# Antibody replacements against a Flavobacteriales DUF4625 domain-containing protein

The target, a DUF4625 domain-containing protein from a Flavobacteriales bacterium: MKKIVIIAFVASMLTACVDTSDLPQIDNLTILNDSIQKAPGAVFQFTVDFSDDNGLSQYRVRVEDDFPNARTQDAPWYFVEGYEINGLSVSESQVIELPYPDLEQGRYRLDVIVQDIDLGESSESQHFFIYE

The starting Fv, numbered sequentially along each chain (H: marks heavy, L: light, and target residues have no prefix): VH: EVQLVESGGGLVQPGGSLRLSCAASGFVFRKNAMHWVRQAPGKGLEWVASIKVYDGDTSYADSVKGRFTISADTSKNTAYLQMNSLRAEDTAVYYCARFLKIFLPGNSQGHYWGQGTLVTVSS VL: DIQMTQSPSSLSASVGDRVTITCRASQSVSIDLAWYQQKPGKAPKLLIYSATNLASGVPSRFSGSRSGTDFTLTISSLQPEDFATYYCQQYDSLPYTFGQGTKVEIK

Backbone model:
Amino acid sequence: MKKIVIIAFVASMLTACVDTSDLPQIDNLTILNDSIQKAPGAVFQFTVDFSDDNGLSQYRVRVEDDFPNARTQDAPWYFVEGYEINGLSVSESQVIELPYPDLEQGRYRLDVIVQDIDLGESSESQHFFIYE
Amino acid sequence: EVQLVESGGGLVQPGGSLRLSCAASGFVFRKNAMHWVRQAPGKGLEWVASIKVYDGDTSYADSVKGRFTISADTSKNTAYLQMNSLRAEDTAVYYCARFLKIFLPGNSQGHYWGQGTLVTVSS
Amino acid sequence: DIQMTQSPSSLSASVGDRVTITCRASQSVSIDLAWYQQKPGKAPKLLIYSATNLASGVPSRFSGSRSGTDFTLTISSLQPEDFATYYCQQYDSLPYTFGQGTKVEIK
């Protein structure tokens, strides 16, 4: 079956290479507002696109402080959630409420990890800021 | 069913060479990273080397750099550890392992270990 | 490479005791921290993944917690089968590294 594909090589044309990356892809990870004023009801929002050649299964979102010089806060923010996804291509959007009023201003990190049905994993990170 | 089976351990003289194999089954080998972790008699777990099978990227502990080479053969679903210039302190049980960040709900399939293979470096 | 500093290196305890073991990471590893139990002649057995999640089949007397880069394994009431060596492992960033181990011995 697959040997017919090899015989069908079009020797004279620049055929678009079929790039079958085995790992799931993370594209267009976008934080909608990467500098957020701390206020009652304030949210952190992002969008992201996932794709895989065999099928997606789940992803994990993590948000935590990333302060320089190991600065501590009295009530550290710690957010981790997992989500099931399906198919070869999916667009996801998340809205995460800030833990007002206990959250300090500073730099924070968003981590996104995606897994496909073959247990392949990929990750991507972005920073954002919270100010008073 | 995930299985990792190490082989190739044995007795070797200092300065000698040995090649360990880790035969993998039950998962898509080419999408994973594979790891060698060793444990000297009565001692703790020490990471030795890792390979990202999907892109060929490798890394090594300082204690083995330049002496050990990790590789993978996707046609055989097997990772290898070529150990050269062996020293007495390389005596250990060598485990191969696979580690994932995201676990399936309700199971521990993210982290798997083989049974280990003993390497003894002795005059 | 991320260093994992585990303490104590050993402890003696009696059945029924509460046992606490700590690991400190040299930098953030987020929640990607596992705890293992190992008995002589056996491969490590996963107890805790993602810092706090109990692995399948692990008794509820085991628990994990995180405070920044400090991680804790707690055995609330030690049982005879719990005398073993325990290891932490970070799996946030390659290479995935281990603490030095804690041997829990019968008093």

All structures were predicted, and each effect came from comparing modelled interfaces rather than from measurement.

## L:Ser30Glu

L:Ser30Glu sent computed binding sharply down, so the starting design remained the template. This CDR-L1 serine had rested against Arg62. Glutamate formed salt bridges with Arg62 and Arg109, but it also approached Asp111, and the pose shifted. Repulsion or added bulk may have outweighed the attraction.

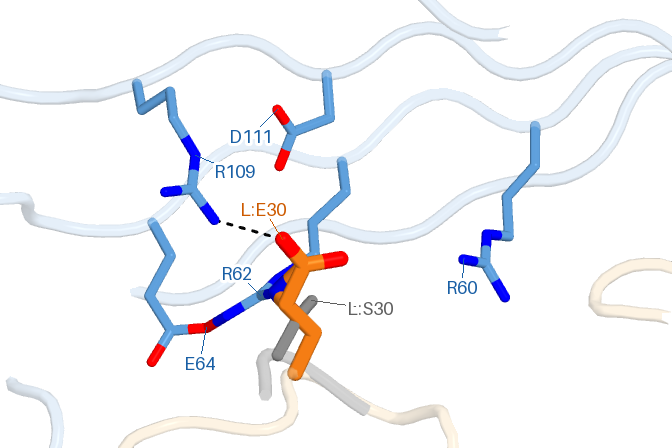
L:Ser30Glu near Arg62, Arg109 and Asp111, with the old side chain gray, the new one orange and target residues blue. Each close-up shows one of several predicted models, with close polar atoms joined by dashes; the text goes by what most predictions agree on, which may be fewer bonds.

## H:Ile102Phe + L:Ser28Ala

Computed binding went down with H:Ile102Phe + L:Ser28Ala, and the pair was dropped. In CDR-H3, phenylalanine kept isoleucine's contacts with Gln58, Arg60, Ile113 and Gln115. In CDR-L1, alanine lacked the hydroxyl that had hydrogen-bonded to Glu64. That loss was a plausible cause, though neither replacement was tested alone.

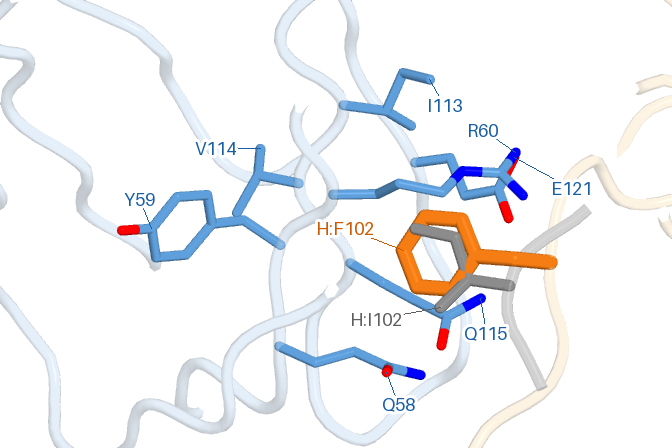
H:Ile102Phe among Gln58, Arg60, Ile113 and Gln115.

## L:Ser28Asp + L:Ser30Glu

For L:Ser28Asp + L:Ser30Glu, computed binding fell steeply and the template stood. The serines had contacted Glu64 and Arg62, respectively, but the mutant could not be placed reliably. Aspartate might have repelled Glu64, although L:Ser30Glu had already been costly by itself.

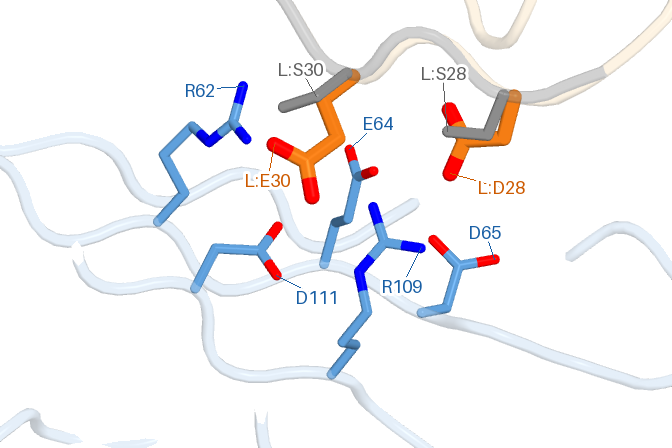
L:Ser28Asp + L:Ser30Glu laid onto the earlier design's pose, near Arg62, Glu64 and Asp111.

## L:Ile31Val

L:Ile31Val left computed binding about level and was not kept. The shorter CDR-L1 side chain still touched Val80 but no longer reached Arg62, while L:Ser30 gained a hydrogen bond to Glu64. Either branched hydrophobic residue apparently suited this spot.

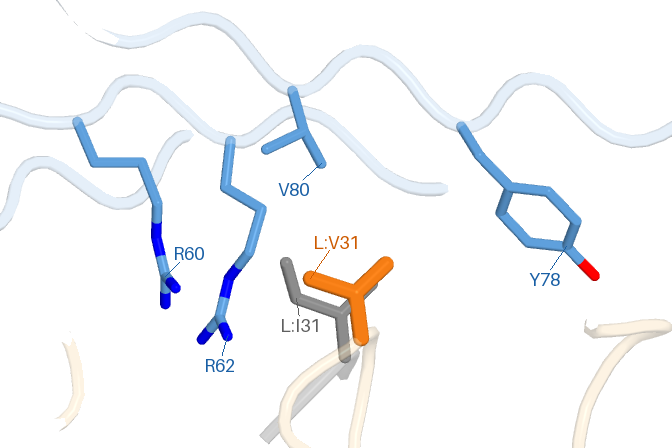
L:Ile31Val beside Arg62 and Val80.

## H:Lys31Phe + H:Phe103Met

H:Lys31Phe + H:Phe103Met drove computed binding far down and was discarded. The CDR-H1 lysine had formed salt bridges with Asp116 and Asp118 and hydrogen-bonded to the Asp22 backbone, whereas H:Phe103 in CDR-H3 only grazed Gln58. No dependable pose emerged. Removing a positive charge from an acidic pocket seemed the likelier cause.

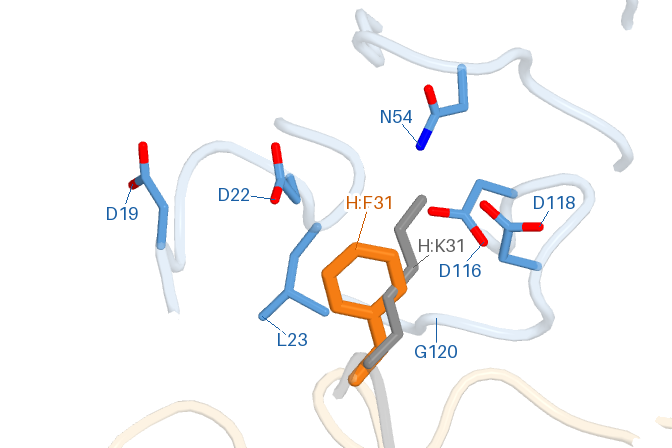
H:Lys31Phe near Asp22, Asp116 and Asp118.

## H:Tyr54Phe

With H:Tyr54Phe, computed binding went up, and this mutant became the template. The CDR-H2 tyrosine had leaned on Leu23, and phenylalanine touched Asp22 as well. The hydroxyl had shown no hydrogen bond to the target, so removing it perhaps let the ring settle better against this loop.

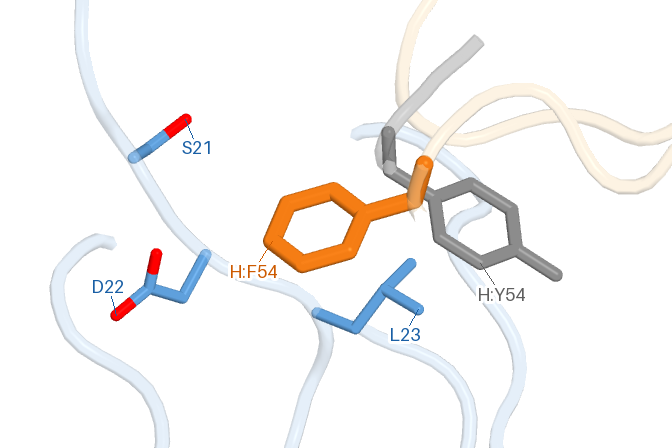
H:Tyr54Phe beside Ser21, Asp22 and Leu23.

## H:Val28Thr + H:Phe54Arg

Computed binding declined after H:Val28Thr + H:Phe54Arg, so the template was retained. Threonine preserved the CDR-H1 contact with Asp118. Arginine still touched Leu23 but lost Asp22, forming no salt bridge despite the opposite charge. The loop may have preferred a ring, though threonine's polarity could also have contributed.

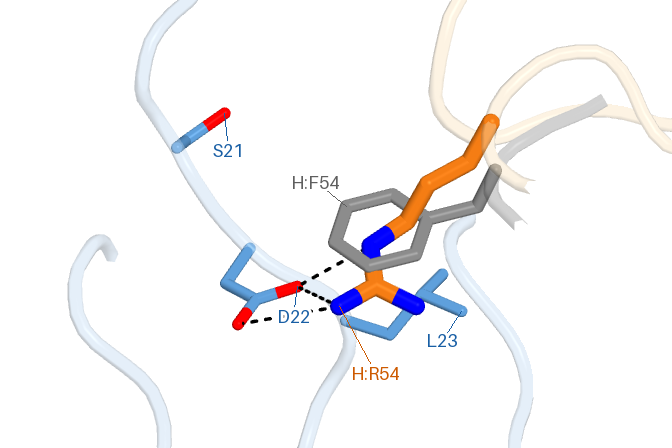
H:Phe54Arg beside Ser21, Asp22 and Leu23.

## H:Leu100Phe + L:Val29Asp

A large drop in computed binding followed H:Leu100Phe + L:Val29Asp, which was set aside. The CDR-H3 leucine had nestled against Leu119 and Glu121, while the CDR-L1 valine only brushed Arg62. The mutant's position was too uncertain to interpret. The ring might have crowded the interface, or the charge might have unsettled CDR-L1.

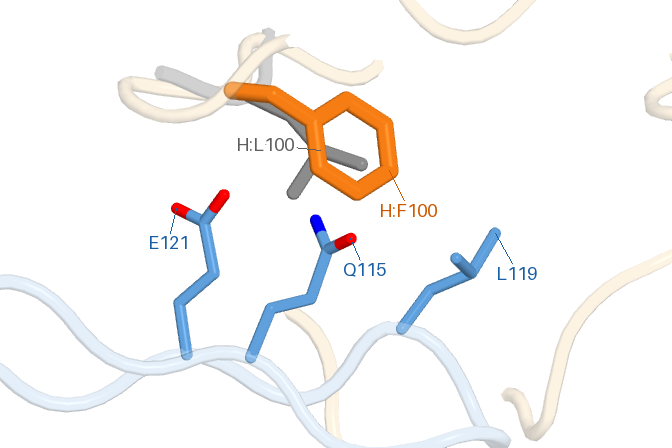
H:Leu100Phe near Gln115, Leu119 and Glu121.

## L:Ser28Arg

Computed binding hardly moved with L:Ser28Arg, and the template stayed. Arginine traded serine's hydrogen bond to Glu64 for salt bridges with Glu64 and Asp65, and bonded to the backbone of Asp65 and Arg71. Losses elsewhere, including the L:Asp32 salt bridge with Arg60, may have offset these gains.

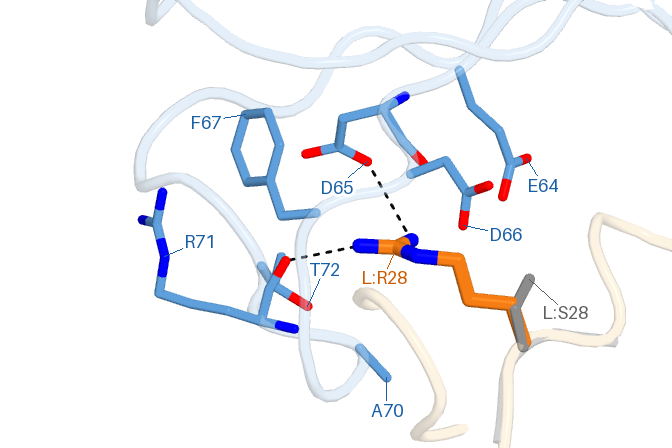
L:Ser28Arg near Glu64, Asp65 and Arg71, with the old binder laid onto the new pose.

## H:Lys31Gly + H:Leu104Trp

H:Lys31Gly + H:Leu104Trp brought computed binding down heavily and went no further. Glycine removed the side chain that had paired with Asp116 and Asp118, while tryptophan enlarged a CDR-H3 residue lying loosely by Gln58 and Gln115. Again no trustworthy pose appeared without the lysine, suggesting that it was an anchor, although it was never replaced alone.

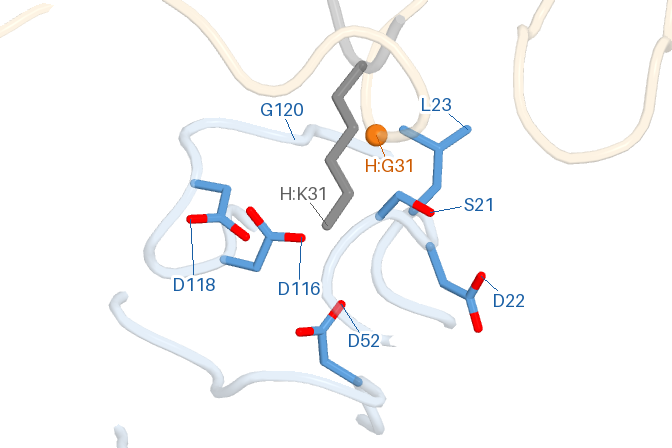
H:Lys31Gly near Asp22, Asp116 and Asp118.

## L:Ser30Lys

L:Ser30Lys lowered computed binding and was not adopted. In this template, serine touched Arg62 and hydrogen-bonded to Glu64. Lysine reached Asp111 but lost that bond and brought positive charge close to Arg62 and Arg109. Since glutamate had also fared poorly, this mixed-charge patch seemed to favor a small, neutral residue.

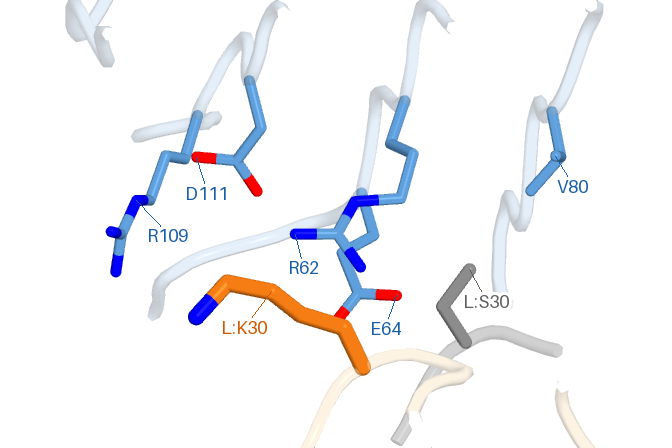
L:Ser30Lys among Arg62, Glu64, Arg109 and Asp111.

## H:Asn32His + L:Asp92Tyr

Computed binding rose with H:Asn32His + L:Asp92Tyr, making this the new template. In CDR-H1, where asparagine had made only glancing contact, histidine hydrogen-bonded to the Asp118 backbone and lay against Leu119. In CDR-L3, tyrosine gave up aspartate's salt bridge with Arg62 for hydrogen bonds to Arg109, Asp111 and Ser125. Meanwhile H:Lys31 exchanged its Asp118 pairing for Asp52 and Asp53. Both rings plausibly filled unused space, but their contributions were not separated.

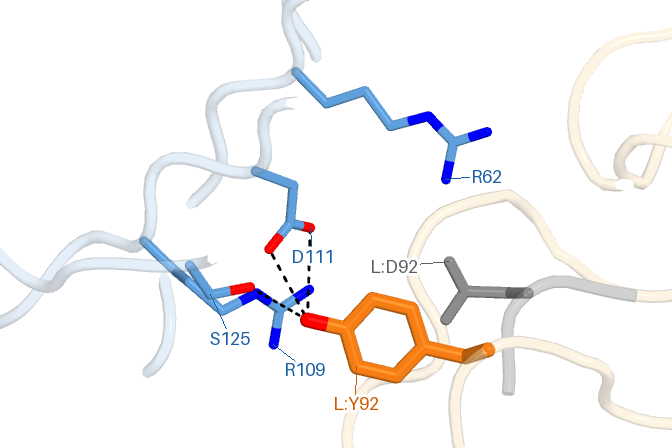
L:Asp92Tyr near Arg62, Arg109, Asp111 and Ser125.

## H:Leu104Asn + L:Ser28Arg

H:Leu104Asn + L:Ser28Arg raised computed binding and was carried forward as the template. Asparagine swapped leucine's contact with Leu119 for a hydrogen bond to Gln58. Arginine replaced serine's hydrogen bonds to Glu64 and Arg109 with salt bridges to Glu64 and Asp65 and a bond to the Arg71 backbone. Alone it had been neutral in an earlier template, so the gain could have come from asparagine, the combination or the changed surroundings.

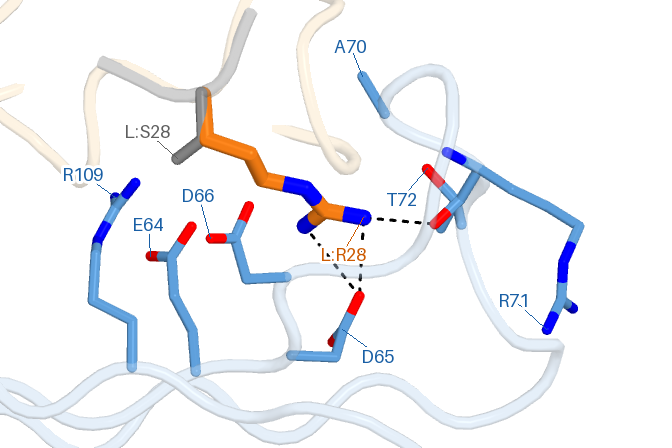
L:Ser28Arg near Glu64, Asp65, Arg71 and Arg109.

## H:Val28Ser + H:Gln109Phe

Under H:Val28Ser + H:Gln109Phe, computed binding went far down, and the template was kept. Serine still touched Asp118, but phenylalanine in CDR-H3 lost glutamine's hold on Leu119. The backbone partner of H:His32 also switched from Asp118 to Leu119. These modest changes did not readily explain so large a fall.

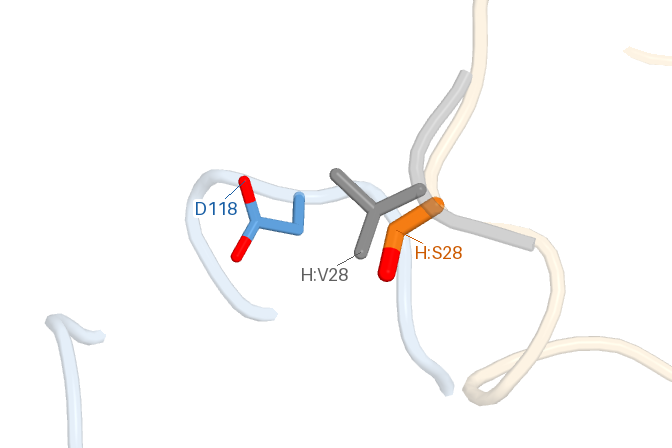
H:Val28Ser beside Asp118.

## H:Val28Leu + H:Lys101Glu

Computed binding sank markedly with H:Val28Leu + H:Lys101Glu, and neither replacement was retained. Leucine maintained the Asp118 contact. In CDR-H3, glutamate kept the backbone hydrogen bond to Glu121 and gained a salt bridge with Arg62, but put like charge beside Glu121. That repulsion may have mattered, as may H:Lys31 losing its pairing with Asp52 and Asp53.

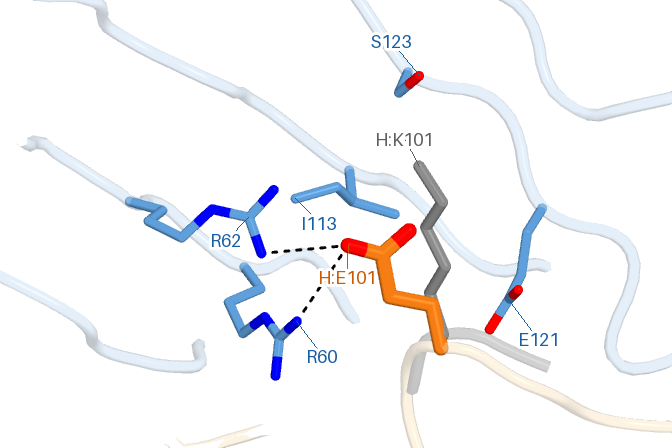
H:Lys101Glu near Arg62, Ile113 and Glu121.

## H:Arg30Lys + L:Asp32Glu

H:Arg30Lys + L:Asp32Glu preserved both charges, yet computed binding dropped steeply and the template held. The CDR-H1 arginine had lacked a lasting contact, and lysine merely skimmed Asp19. Glutamate added Arg60 to aspartate's partner Arg62, but L:Arg28 lost its bond to the Arg71 backbone and L:Ser30 its bond to Arg62. The longer acid possibly displaced CDR-L1.

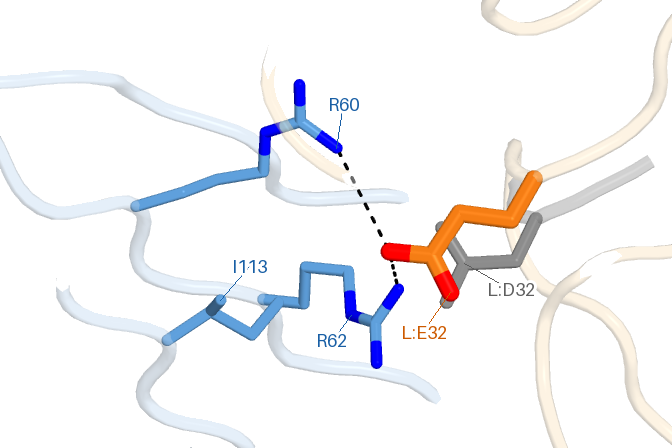
L:Asp32Glu beside Arg60 and Arg62.

## H:Asn107Val

H:Asn107Val left computed binding essentially unchanged and was not taken up. This CDR-H3 asparagine had only just reached Leu119, and valine made no persistent contact, consistent with a peripheral position.

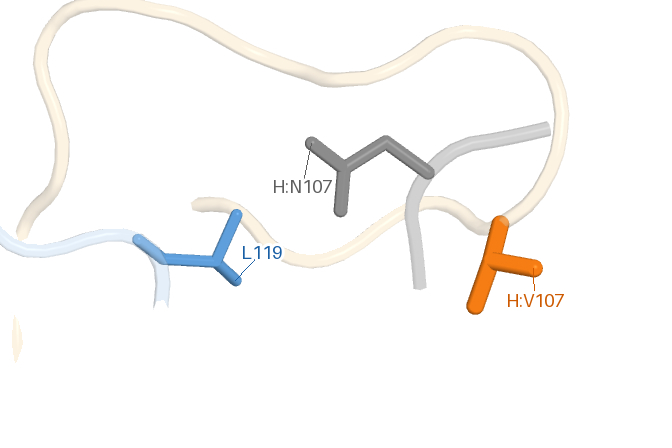
H:Asn107Val near Leu119.

## The resulting design

The best design carried H:Asn32His + H:Tyr54Phe + H:Leu104Asn + L:Ser28Arg + L:Asp92Tyr. Its computed binding was far above the starting design's, and its interface was predicted with confidence.

Its sequence: VH: EVQLVESGGGLVQPGGSLRLSCAASGFVFRKHAMHWVRQAPGKGLEWVASIKVFDGDTSYADSVKGRFTISADTSKNTAYLQMNSLRAEDTAVYYCARFLKIFNPGNSQGHYWGQGTLVTVSS VL: DIQMTQSPSSLSASVGDRVTITCRASQRVSIDLAWYQQKPGKAPKLLIYSATNLASGVPSRFSGSRSGTDFTLTISSLQPEDFATYYCQQYYSLPYTFGQGTKVEIK

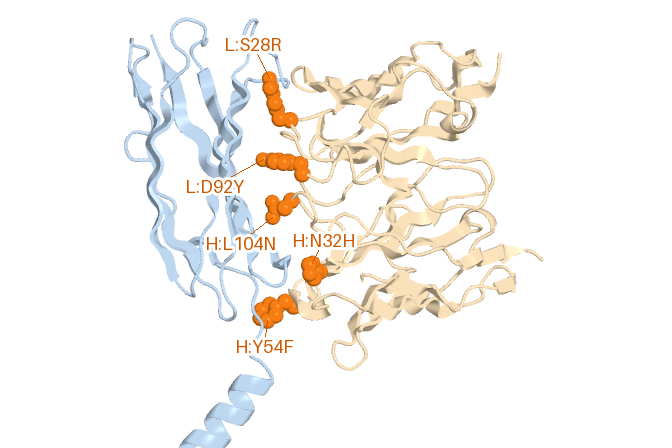
The final complex, with the target pale blue, the binder pale orange and side chains that differ from the start as orange spheres.

## What the predictions favored

On the heavy chain, the predictions favored a positive H:Lys31 among Asp52, Asp53 and Asp116, a plain aromatic ring at H:Phe54 against Ser21 and Asp22, and H:His32 beside Asp118 and Leu119. CDR-H3 supplied aliphatic contact through H:Leu100 and H:Ile102, backbone hydrogen bonds to Gln115 and Glu121, and a polar H:Asn104 facing Gln58.

On the light chain, they favored positive L:Arg28 and framework L:Arg66 toward Glu64, a small, neutral L:Ser30 and a short, acidic L:Asp32 at Arg62, a branched hydrophobic residue at L:Ile31 against Val80, and a hydrogen-bonding ring at L:Tyr92 over Arg109 and Asp111. Many of these preferences rested on paired replacements or modelled contacts alone.

The changes to avoid were either charge at L:Ser30 and, less certainly, removing H:Lys31, making H:Lys101 acidic or lengthening L:Asp32. New salt bridges often accompanied lower computed binding when they brought like charges together or came at the expense of neighboring contacts.